# Exploring a minibinder for PTS sugar transporter subunit IIA

The target is PTS sugar transporter subunit IIA from Limosilactobacillus fermentum.

Target sequence: MSLNVVLKKFTQISSYDEWIDKIFSVVKTGLPKNDIIRNINYRDSLGSSRIDKNLILPHIVNGELQESYVVISQINKAVRYIDCKPVSNAIVVVSKPNDPSVGSFIDRLVDDEFIQRICNGKLNNQKLRELLKGKR

Starting binder: MKVEMTPEEEKRAKELEPLYDRRMKANKEEIKELGLTKKQLEQGKRLFLKNLVNGEIMFLKEVFTPIIEDDNQ

Folding the sequences together gives this model.
Amino acid sequence: MSLNVVLKKFTQISSYDEWIDKIFSVVKTGLPKNDIIRNINYRDSLGSSRIDKNLILPHIVNGELQESYVVISQINKAVRYIDCKPVSNAIVVVSKPNDPSVGSFIDRLVDDEFIQRICNGKLNNQKLRELLKGKR
Amino acid sequence: MKVEMTPEEEKRAKELEPLYDRRMKANKEEIKELGLTKKQLEQGKRLFLKNLVNGEIMFLKEVFTPIIEDDNQ
Repeated sequence: MSLNVVLKKFTQISSYDEWIDKIFSVVKTGLPKNDIIRNINYRDSLGSSRIDKNLILPHIVNGELQESYVVISQINKAVRYIDCKPVSNAIVVVSKPNDPSVGSFIDRLVDDEFIQRICNGKLNNQKLRELLKGKR
Repeated sequence: MKVEMTPEEEKRAKELEPLYDRRMKANKEEIKELGLTKKQLEQGKRLFLKNLVNGEIMFLKEVFTPIIEDDNQ
């Protein structure tokens, strides 16, 4: 059982709600999409997940997951996030409780270069694999 | 409120401080509006990092609401 880190890019997204819906329409976690979205909405009610000027980090923990997921997602035109500021990059963490692989991924978020590589808009699957490998 | 960490957790928390710093910088207007004392800010940092070491990324309201409420009791 390992961490699933996936990259999802979209165009024609007009709102944060549409963005989250699109992510979990294509990323299958084994849980009902609407349960994941409800979880994310509850967490958003607890405050902004923003961790950089153009990056948010929604994070949920669910004990019914078989595997943990990290969805790195980018949209071509920024949308208004819950803090009323634009955003076009998201790292959405859907985690089993106490998953060490998620902790290892979180360690990467302290690295400015890692964040910049995610946010610069030129990321693809090959570059993501290289980025994830290069820190070990 | 007391947030206890083992020596290993303290070391990990120090390594993870840049992520806390990012969260605070990205949300500085929201933080300023809370009117936090220096002690409350220190407690919140400690709470955020304790949870982060355990794989939980808290949101600012989750961090500071219980600290403010504890001080008001």

All structures and binding changes here are computational predictions, not experimental observations.

## Arginine 23 to aspartate, lysine 61 to tyrosine, glutamate 62 to aspartate

Is this candidate's predicted binding stronger or weaker?

Result: Much weaker, so the starting binder remains the parent sequence.

In the parent, first-helix Arg23 rests against target Ser49 and Ile51 and hydrogen-bonds to the Arg50 backbone. Third-helix Lys61 and Glu62 touch target Leu46, and Glu62 pairs with target Arg43. Shorter aspartates may not reach those partners, but the candidate has no reliable pose to check.

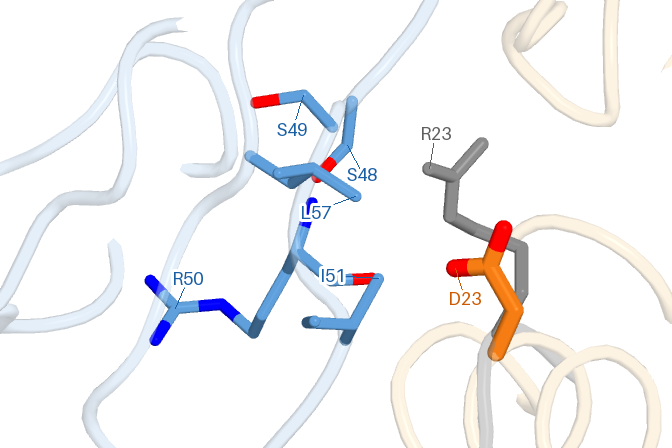
Arginine 23 to aspartate, overlaid on the parent's pose near target Ser49, Arg50 and Ile51, with the old side chain gray, the new orange and target residues blue. In every panel, a dashed line is a polar contact in that particular model; only those that persist from model to model count as bonds in the text.

## Glutamate 56 to tyrosine

What's the verdict on this swap in the binder's loop?

Result: Favourable, with far stronger predicted binding. This becomes the parent sequence.

Glu56 only grazes target Arg43, His59 and Val61. Tyrosine lies against Arg43 and Val61 and hydrogen-bonds to Arg43, so its broad ring and polar tip probably suit this mixed surface. Binder Glu30 also gains a salt bridge to target Lys85.

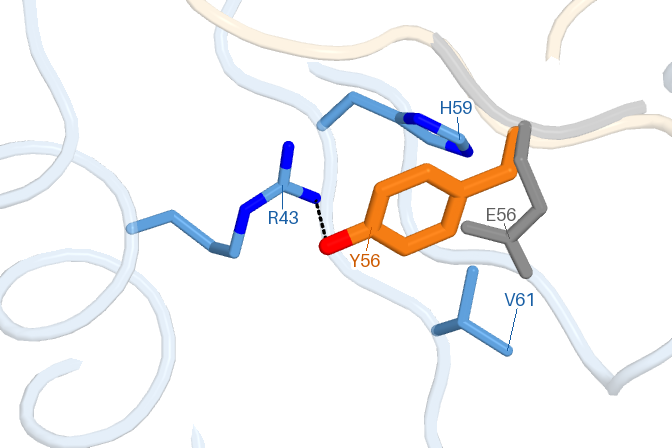
Glutamate 56 to tyrosine, beside target Arg43, His59 and Val61.

## Asparagine 27 to lysine, phenylalanine 59 to asparagine, glutamate 62 to arginine

Do these swaps favour or disfavour binding?

Result: They strongly disfavour it in the prediction.

The parent's first-helix Asn27 hydrogen-bonds to target Ser48 and the Arg50 backbone, while its loop residue Phe59 covers a patch including target Arg43 and Leu46. Arginine at 62 may repel the Arg43 that glutamate attracts. With no dependable pose, the causes stay unresolved.

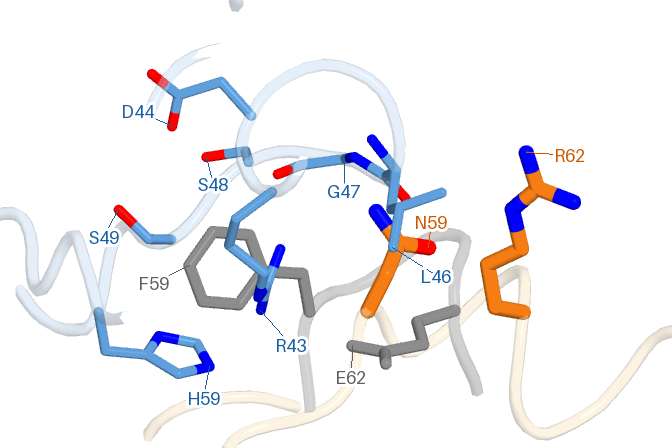
Phenylalanine 59 to asparagine and glutamate 62 to arginine, near target Arg43, Leu46 and Ser48.

## Leucine 16 to isoleucine, leucine 60 to tyrosine, glutamate 62 to leucine

Stronger or weaker: which word fits this candidate?

Result: Weaker, by a wide predicted margin.

In the parent, first-helix Leu16 touches target Asp107, and third-helix Leu60 forms a backbone hydrogen bond with target Ser48. Leucine at 62 cannot keep the salt bridge to target Arg43, though the uncertain placement prevents blaming any one swap.

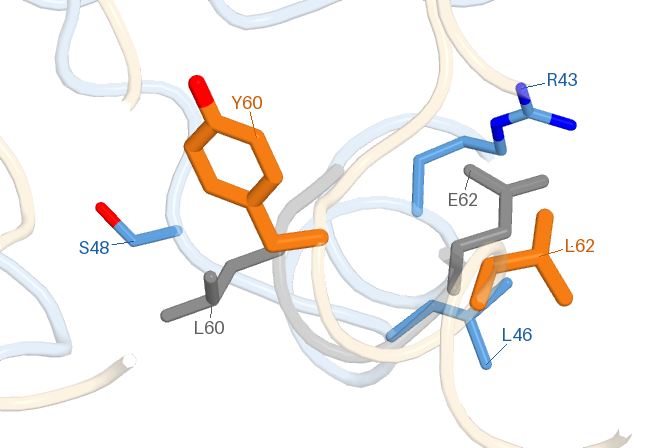
Glutamate 62 to leucine and leucine 60 to tyrosine, near target Arg43, Leu46 and Ser48.

## Leucine 16 to glutamate, glycine 55 to asparagine, tyrosine 56 to aspartate

How does this trio fare?

Result: Unfavourably, with much weaker computed binding.

The binder gives up the ring lying on target Arg43 and Val61, puts an acid where Leu16 meets target Asp107, and enlarges a loop glycine that skims target His59. Lost packing and charge repulsion are plausible causes, but no clear pose emerges.

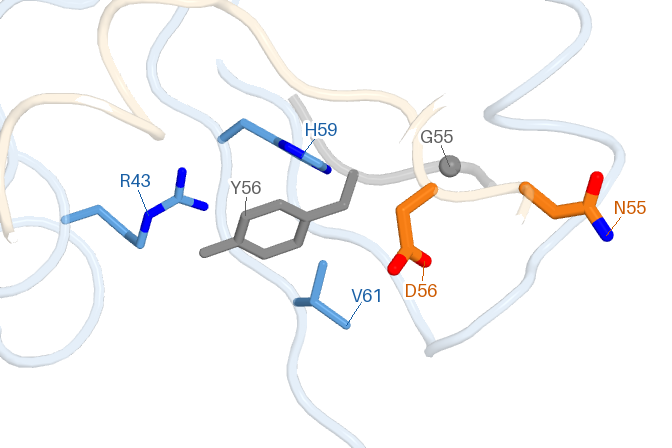
Tyrosine 56 to aspartate and glycine 55 to asparagine, overlaid on the parent's pose near target Arg43, His59 and Val61.

## Glutamate 15 to arginine, proline 18 to lysine, arginine 22 to leucine

Do these first-helix swaps help or hinder binding?

Result: They are predicted to hinder it greatly.

Binder Arg22 forms salt bridges with target Asp52 and Asp112, hydrogen-bonds to the Leu109 backbone and touches Ile51 and Ile115. Leucine keeps only Ile51. The new Lys18 reaches target Asp112, while position 15 still just brushes target Val110. Losing arginine's network is the likeliest cause, though it is not tested alone.

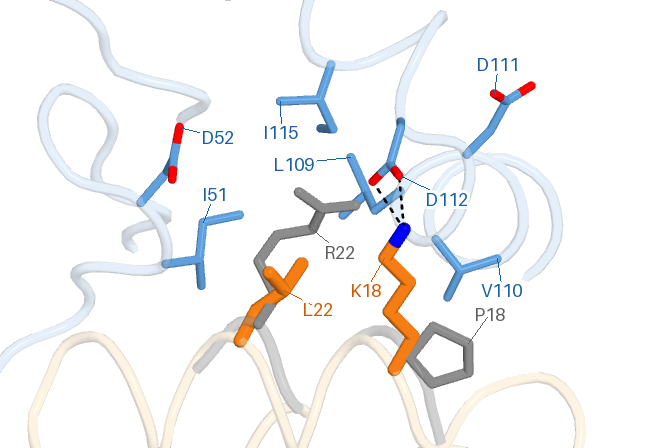
Arginine 22 to leucine and proline 18 to lysine, near target Ile51, Asp52, Val110 and Asp112.

## Arginine 12 to lysine, methionine 58 to glutamate, glutamate 62 to alanine

Should we expect stronger or weaker binding?

Result: The prediction is far weaker.

The parent's first-helix Arg12 pairs with target Asp107, and its loop residue Met58 sits at the edge of target Arg43. Lysine keeps the charge at 12, but alanine removes Glu62's bridge to Arg43. The candidate cannot be placed confidently, so individual effects are unknown.

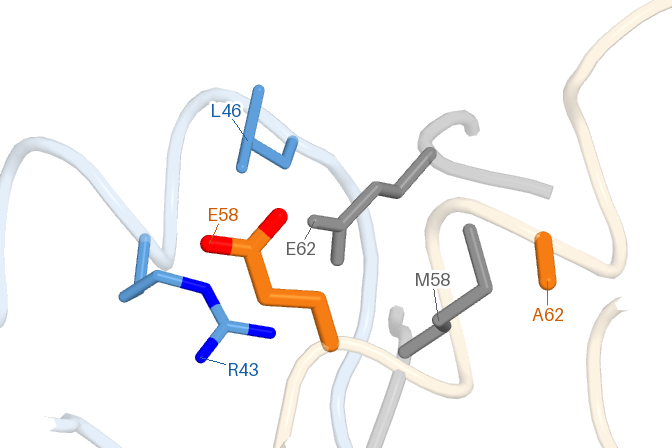
Glutamate 62 to alanine and methionine 58 to glutamate, overlaid on the parent's pose near target Arg43 and Leu46.

## Asparagine 54 to histidine

What's the call on this second-helix swap?

Result: Unfavourable, with a large drop in predicted binding.

Either side chain makes only glancing contact with target Asn98. Elsewhere, binder Ala26 loses target Asp52, and binder Phe59 loses target Asp44 and Pro58. The local contacts don't explain the drop.

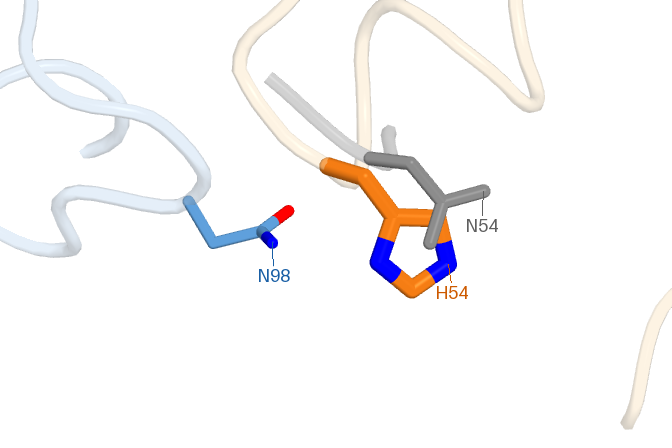
Asparagine 54 to histidine, beside target Asn98.

## Glycine 55 to serine

Does this loop swap favour or disfavour binding?

Result: It heavily disfavours modelled binding.

Glycine skims target His59, whereas serine finds no lasting partner. Next door, binder Tyr56 leaves target Arg43 and Val61 for Gly103. In this parent, serine may reshape the loop and displace the tyrosine.

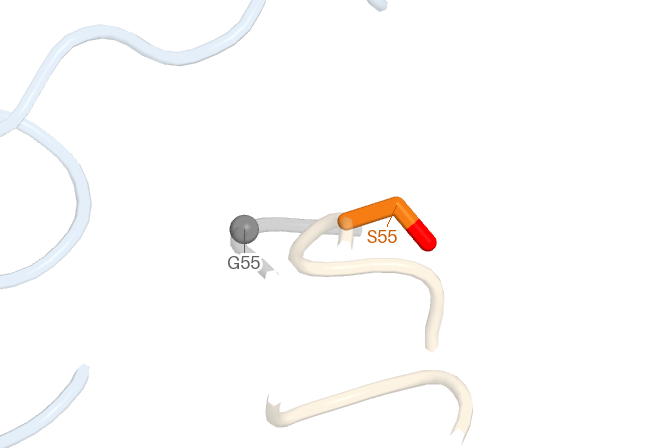
Glycine 55 to serine, with no target residue close enough to draw.

## Arginine 23 to lysine, glycine 55 to serine, phenylalanine 59 to proline

Is binding stronger or weaker with these three together?

Result: Stronger in the prediction. All three carry forward into the new parent sequence.

Binder Lys23 hydrogen-bonds to the target's Ser48 backbone rather than Arg50's, despite nearing positively charged Arg43. Binder Ser55 lightly touches target His59 and nearby residues. Pro59 covers less than phenylalanine but keeps target Arg43 and Leu46, while binder Tyr56 trades Arg43 for His59. Since serine alone scores poorly, its companions may support a loop shape that accommodates it.

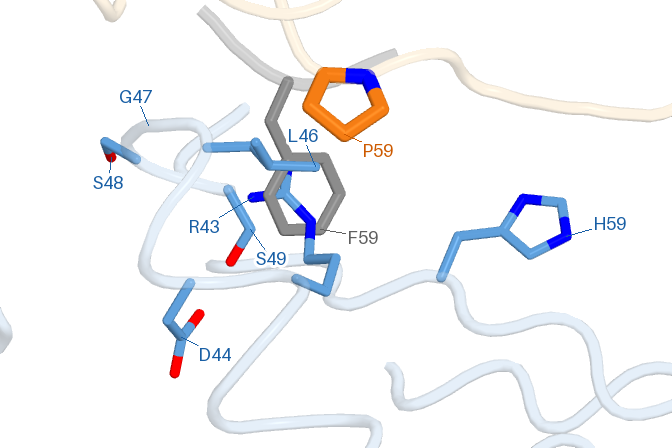
Phenylalanine 59 to proline, near target Arg43, Leu46 and Gly47.

## Lysine 23 to methionine, alanine 26 to valine, proline 59 to serine

What's the verdict on this combination?

Result: Unfavourable. Computed binding falls sharply.

Binder Met23 trades the Ser48 hydrogen bond for contact with target Ile51. First-helix Val26 adds target Asp52 to alanine's partners, Arg50 and Ile51. Binder Ser59 hydrogen-bonds to the target's Leu46 backbone but loses proline's packing, and binder Lys61 lets go of Leu46. The new contacts apparently don't compensate.

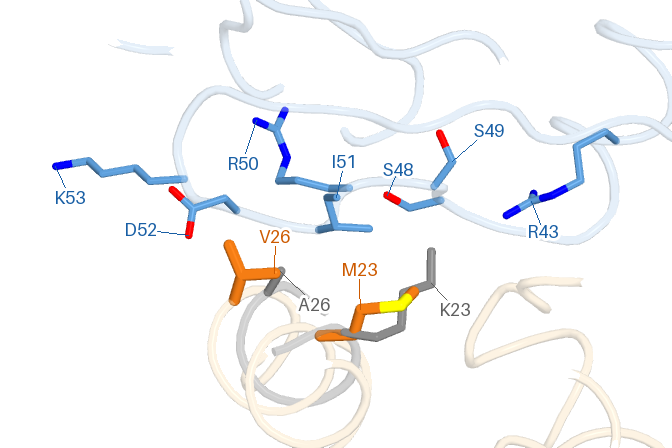
Alanine 26 to valine and lysine 23 to methionine, near target Ser48, Arg50, Ile51 and Asp52.

## Leucine 16 to lysine, proline 18 to leucine, serine 55 to histidine

Do these swaps work for or against binding?

Result: Strongly against, according to the prediction.

All three parent residues touch the target lightly: Leu16 and Pro18 near target Val110, and Ser55 near target Val102 and Ile106. Histidine might crowd the loop, but without a trustworthy pose the contacts offer no explanation.

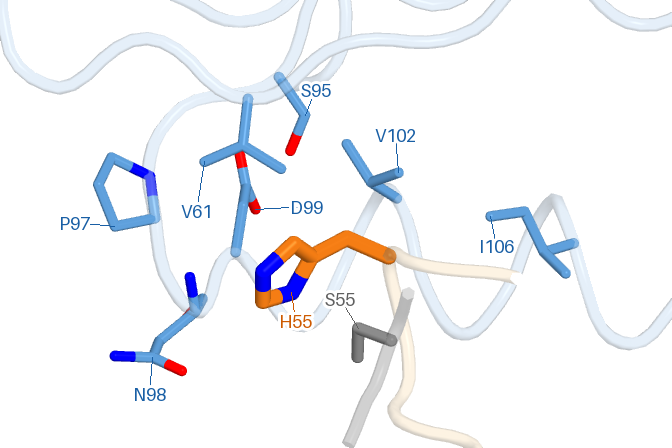
Serine 55 to histidine, near target Asp99, Val102 and Ile106.

## Lysine 23 to methionine

Is binding stronger or weaker with this swap alone?

Result: Predicted binding is weaker.

Methionine removes the like-charge encounter with target Arg43 and settles against target Ile51. However, the hydrogen bond to target Ser48 disappears, as does binder Lys61's hold on target Leu46. A polar tip seems more useful here than a purely greasy one. The drop is smaller than with Val26 and Ser59 included, suggesting that pair adds its own cost.

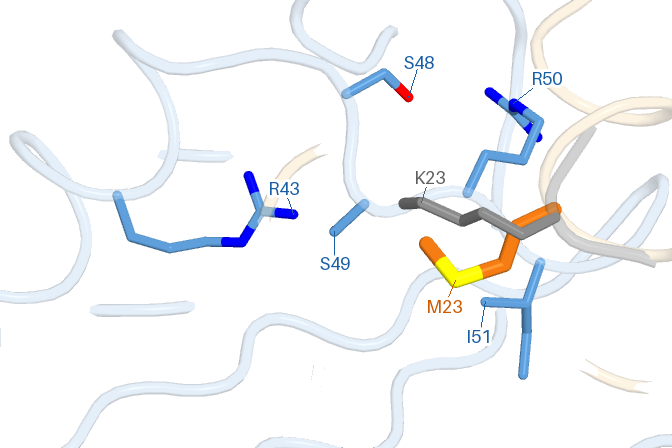
Lysine 23 to methionine, near target Arg43, Ser48 and Ile51.

## Arginine 12 to alanine, tyrosine 56 to asparagine, proline 59 to serine

How does this set fare?

Result: Unfavourably, with far weaker binding expected.

Binder Ala12 loses the salt bridge to target Asp107. Asn56 only brushes the surface where tyrosine rests on target His59 and Val61. Ser59 hydrogen-bonds to the target's Leu46 backbone but leaves Arg43. Any of these losses could contribute.

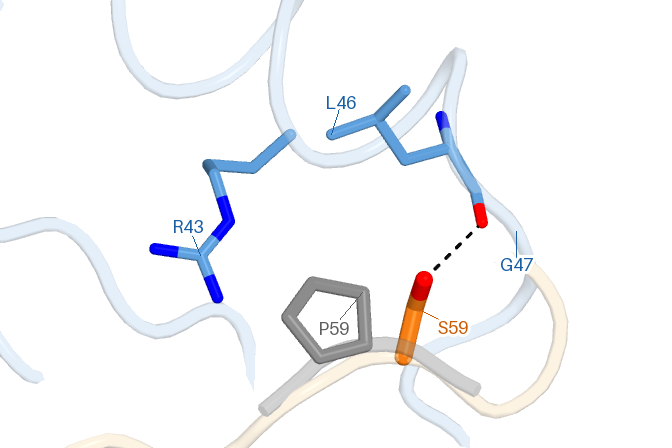
Proline 59 to serine, beside target Arg43, Leu46 and Gly47.

## Proline 59 to phenylalanine

Does restoring phenylalanine favour or disfavour binding?

Result: It disfavours predicted binding by a large margin.

Proline sits on target Arg43 and Leu46, while phenylalanine meets Arg43 and His59. The binder shifts, and its Tyr56 loses target His59. Phenylalanine packs broadly in the earlier parents with Gly55, so proline's advantage may depend on the serine-containing loop.

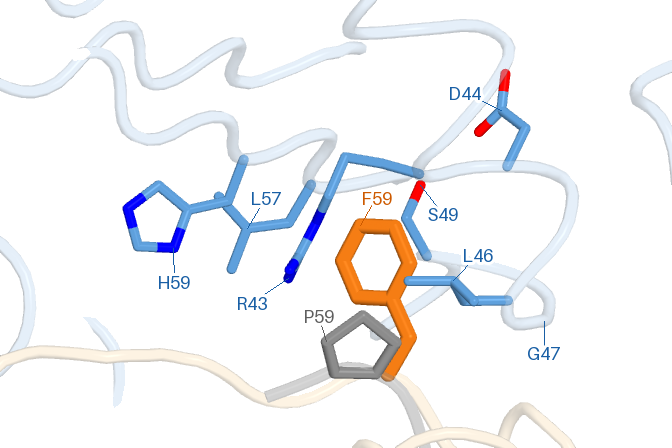
Proline 59 to phenylalanine, near target Arg43, Leu46 and His59.

## Glutamate 42 to lysine, asparagine 54 to histidine, proline 66 to methionine

Stronger or weaker for this candidate?

Result: Stronger, as modelled. The three swaps join the parent sequence.

Binder positions 42 (second helix) and 66 (third helix) have no lasting target contact before or after, and 54 still only grazes target Asn98. Elsewhere, binder Arg22 gains a hydrogen bond to the target's Val110 backbone, and binder Lys23 trades target Ser48 for Ile51. Binder Lys61 loses target Leu46. The gain may be indirect, and no single swap earns the credit, particularly as His54 alone hurts an earlier parent.

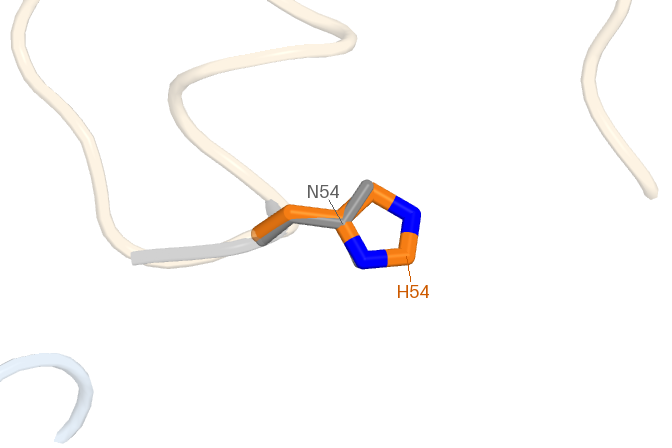
Asparagine 54 to histidine, with no target residue near enough to show.

## Methionine 66 to lysine

What's the verdict on this third-helix swap?

Result: Neutral. Predicted binding is about unchanged, and the parent keeps methionine.

Neither side chain steadily touches the target, which probably explains the tolerance. Binder Leu19 gains contact with target Ile51, without evident benefit.

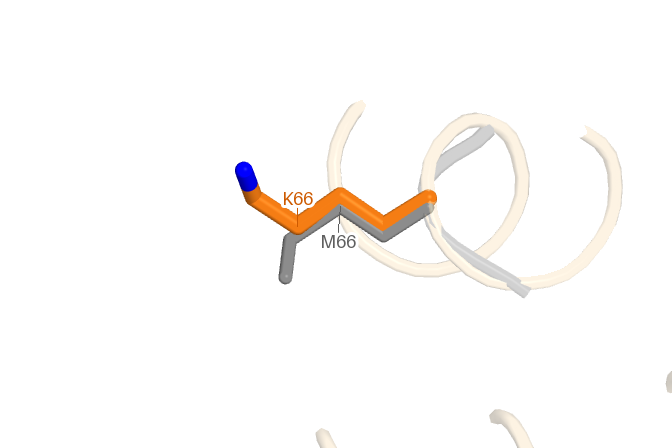
Methionine 66 to lysine, with no target residue within drawing range.

## The final design and what the target wants

The best design carries Lys23, Lys42, His54, Ser55, Tyr56, Pro59 and Met66. It is predicted to bind far better than the start, with a confidently modelled interface.

Final sequence: MKVEMTPEEEKRAKELEPLYDRKMKANKEEIKELGLTKKQLKQGKRLFLKNLVHSYIMPLKEVFTMIIEDDNQ

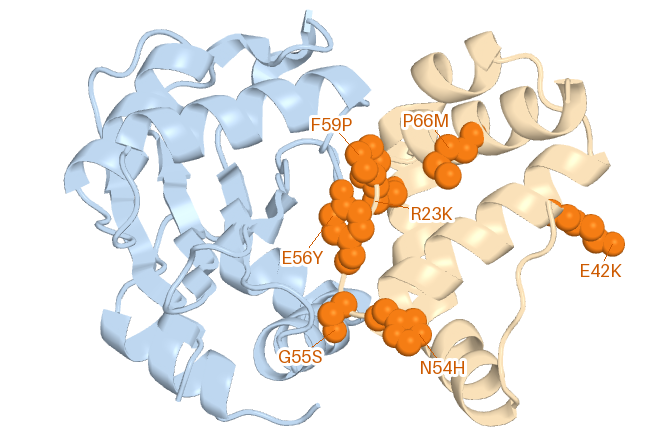
The final complex, with the target pale blue, the binder pale orange and side chains that differ from the start as orange spheres.

Along the binder's first helix, the predictions favour complementary charges: Arg12 facing target Asp107, Arg22 facing Asp112, and Glu29 facing Lys85. Binder Asn27 hydrogen-bonds to target Ser48 and Arg50, with small Ala26 against Arg50 and Ile51. At binder position 23, lysine beats methionine.

In the loop, they favour tyrosine at 56 against target His59 and Val61, the clearest single gain. Hydrophobic Ile57 rests on target Leu57 and Ile106, and compact Pro59 on target Arg43 and Leu46. Binder Glu62 also holds Leu46. Every candidate replacing it fares badly, though always alongside other swaps.

The predictions argue against stripping the charge from binder positions 12 or 22, shrinking Tyr56, or restoring Phe59 beside Ser55. Avoid judging swaps out of context, too: Ser55 and His54 each lower predicted binding alone, yet both belong to the best design.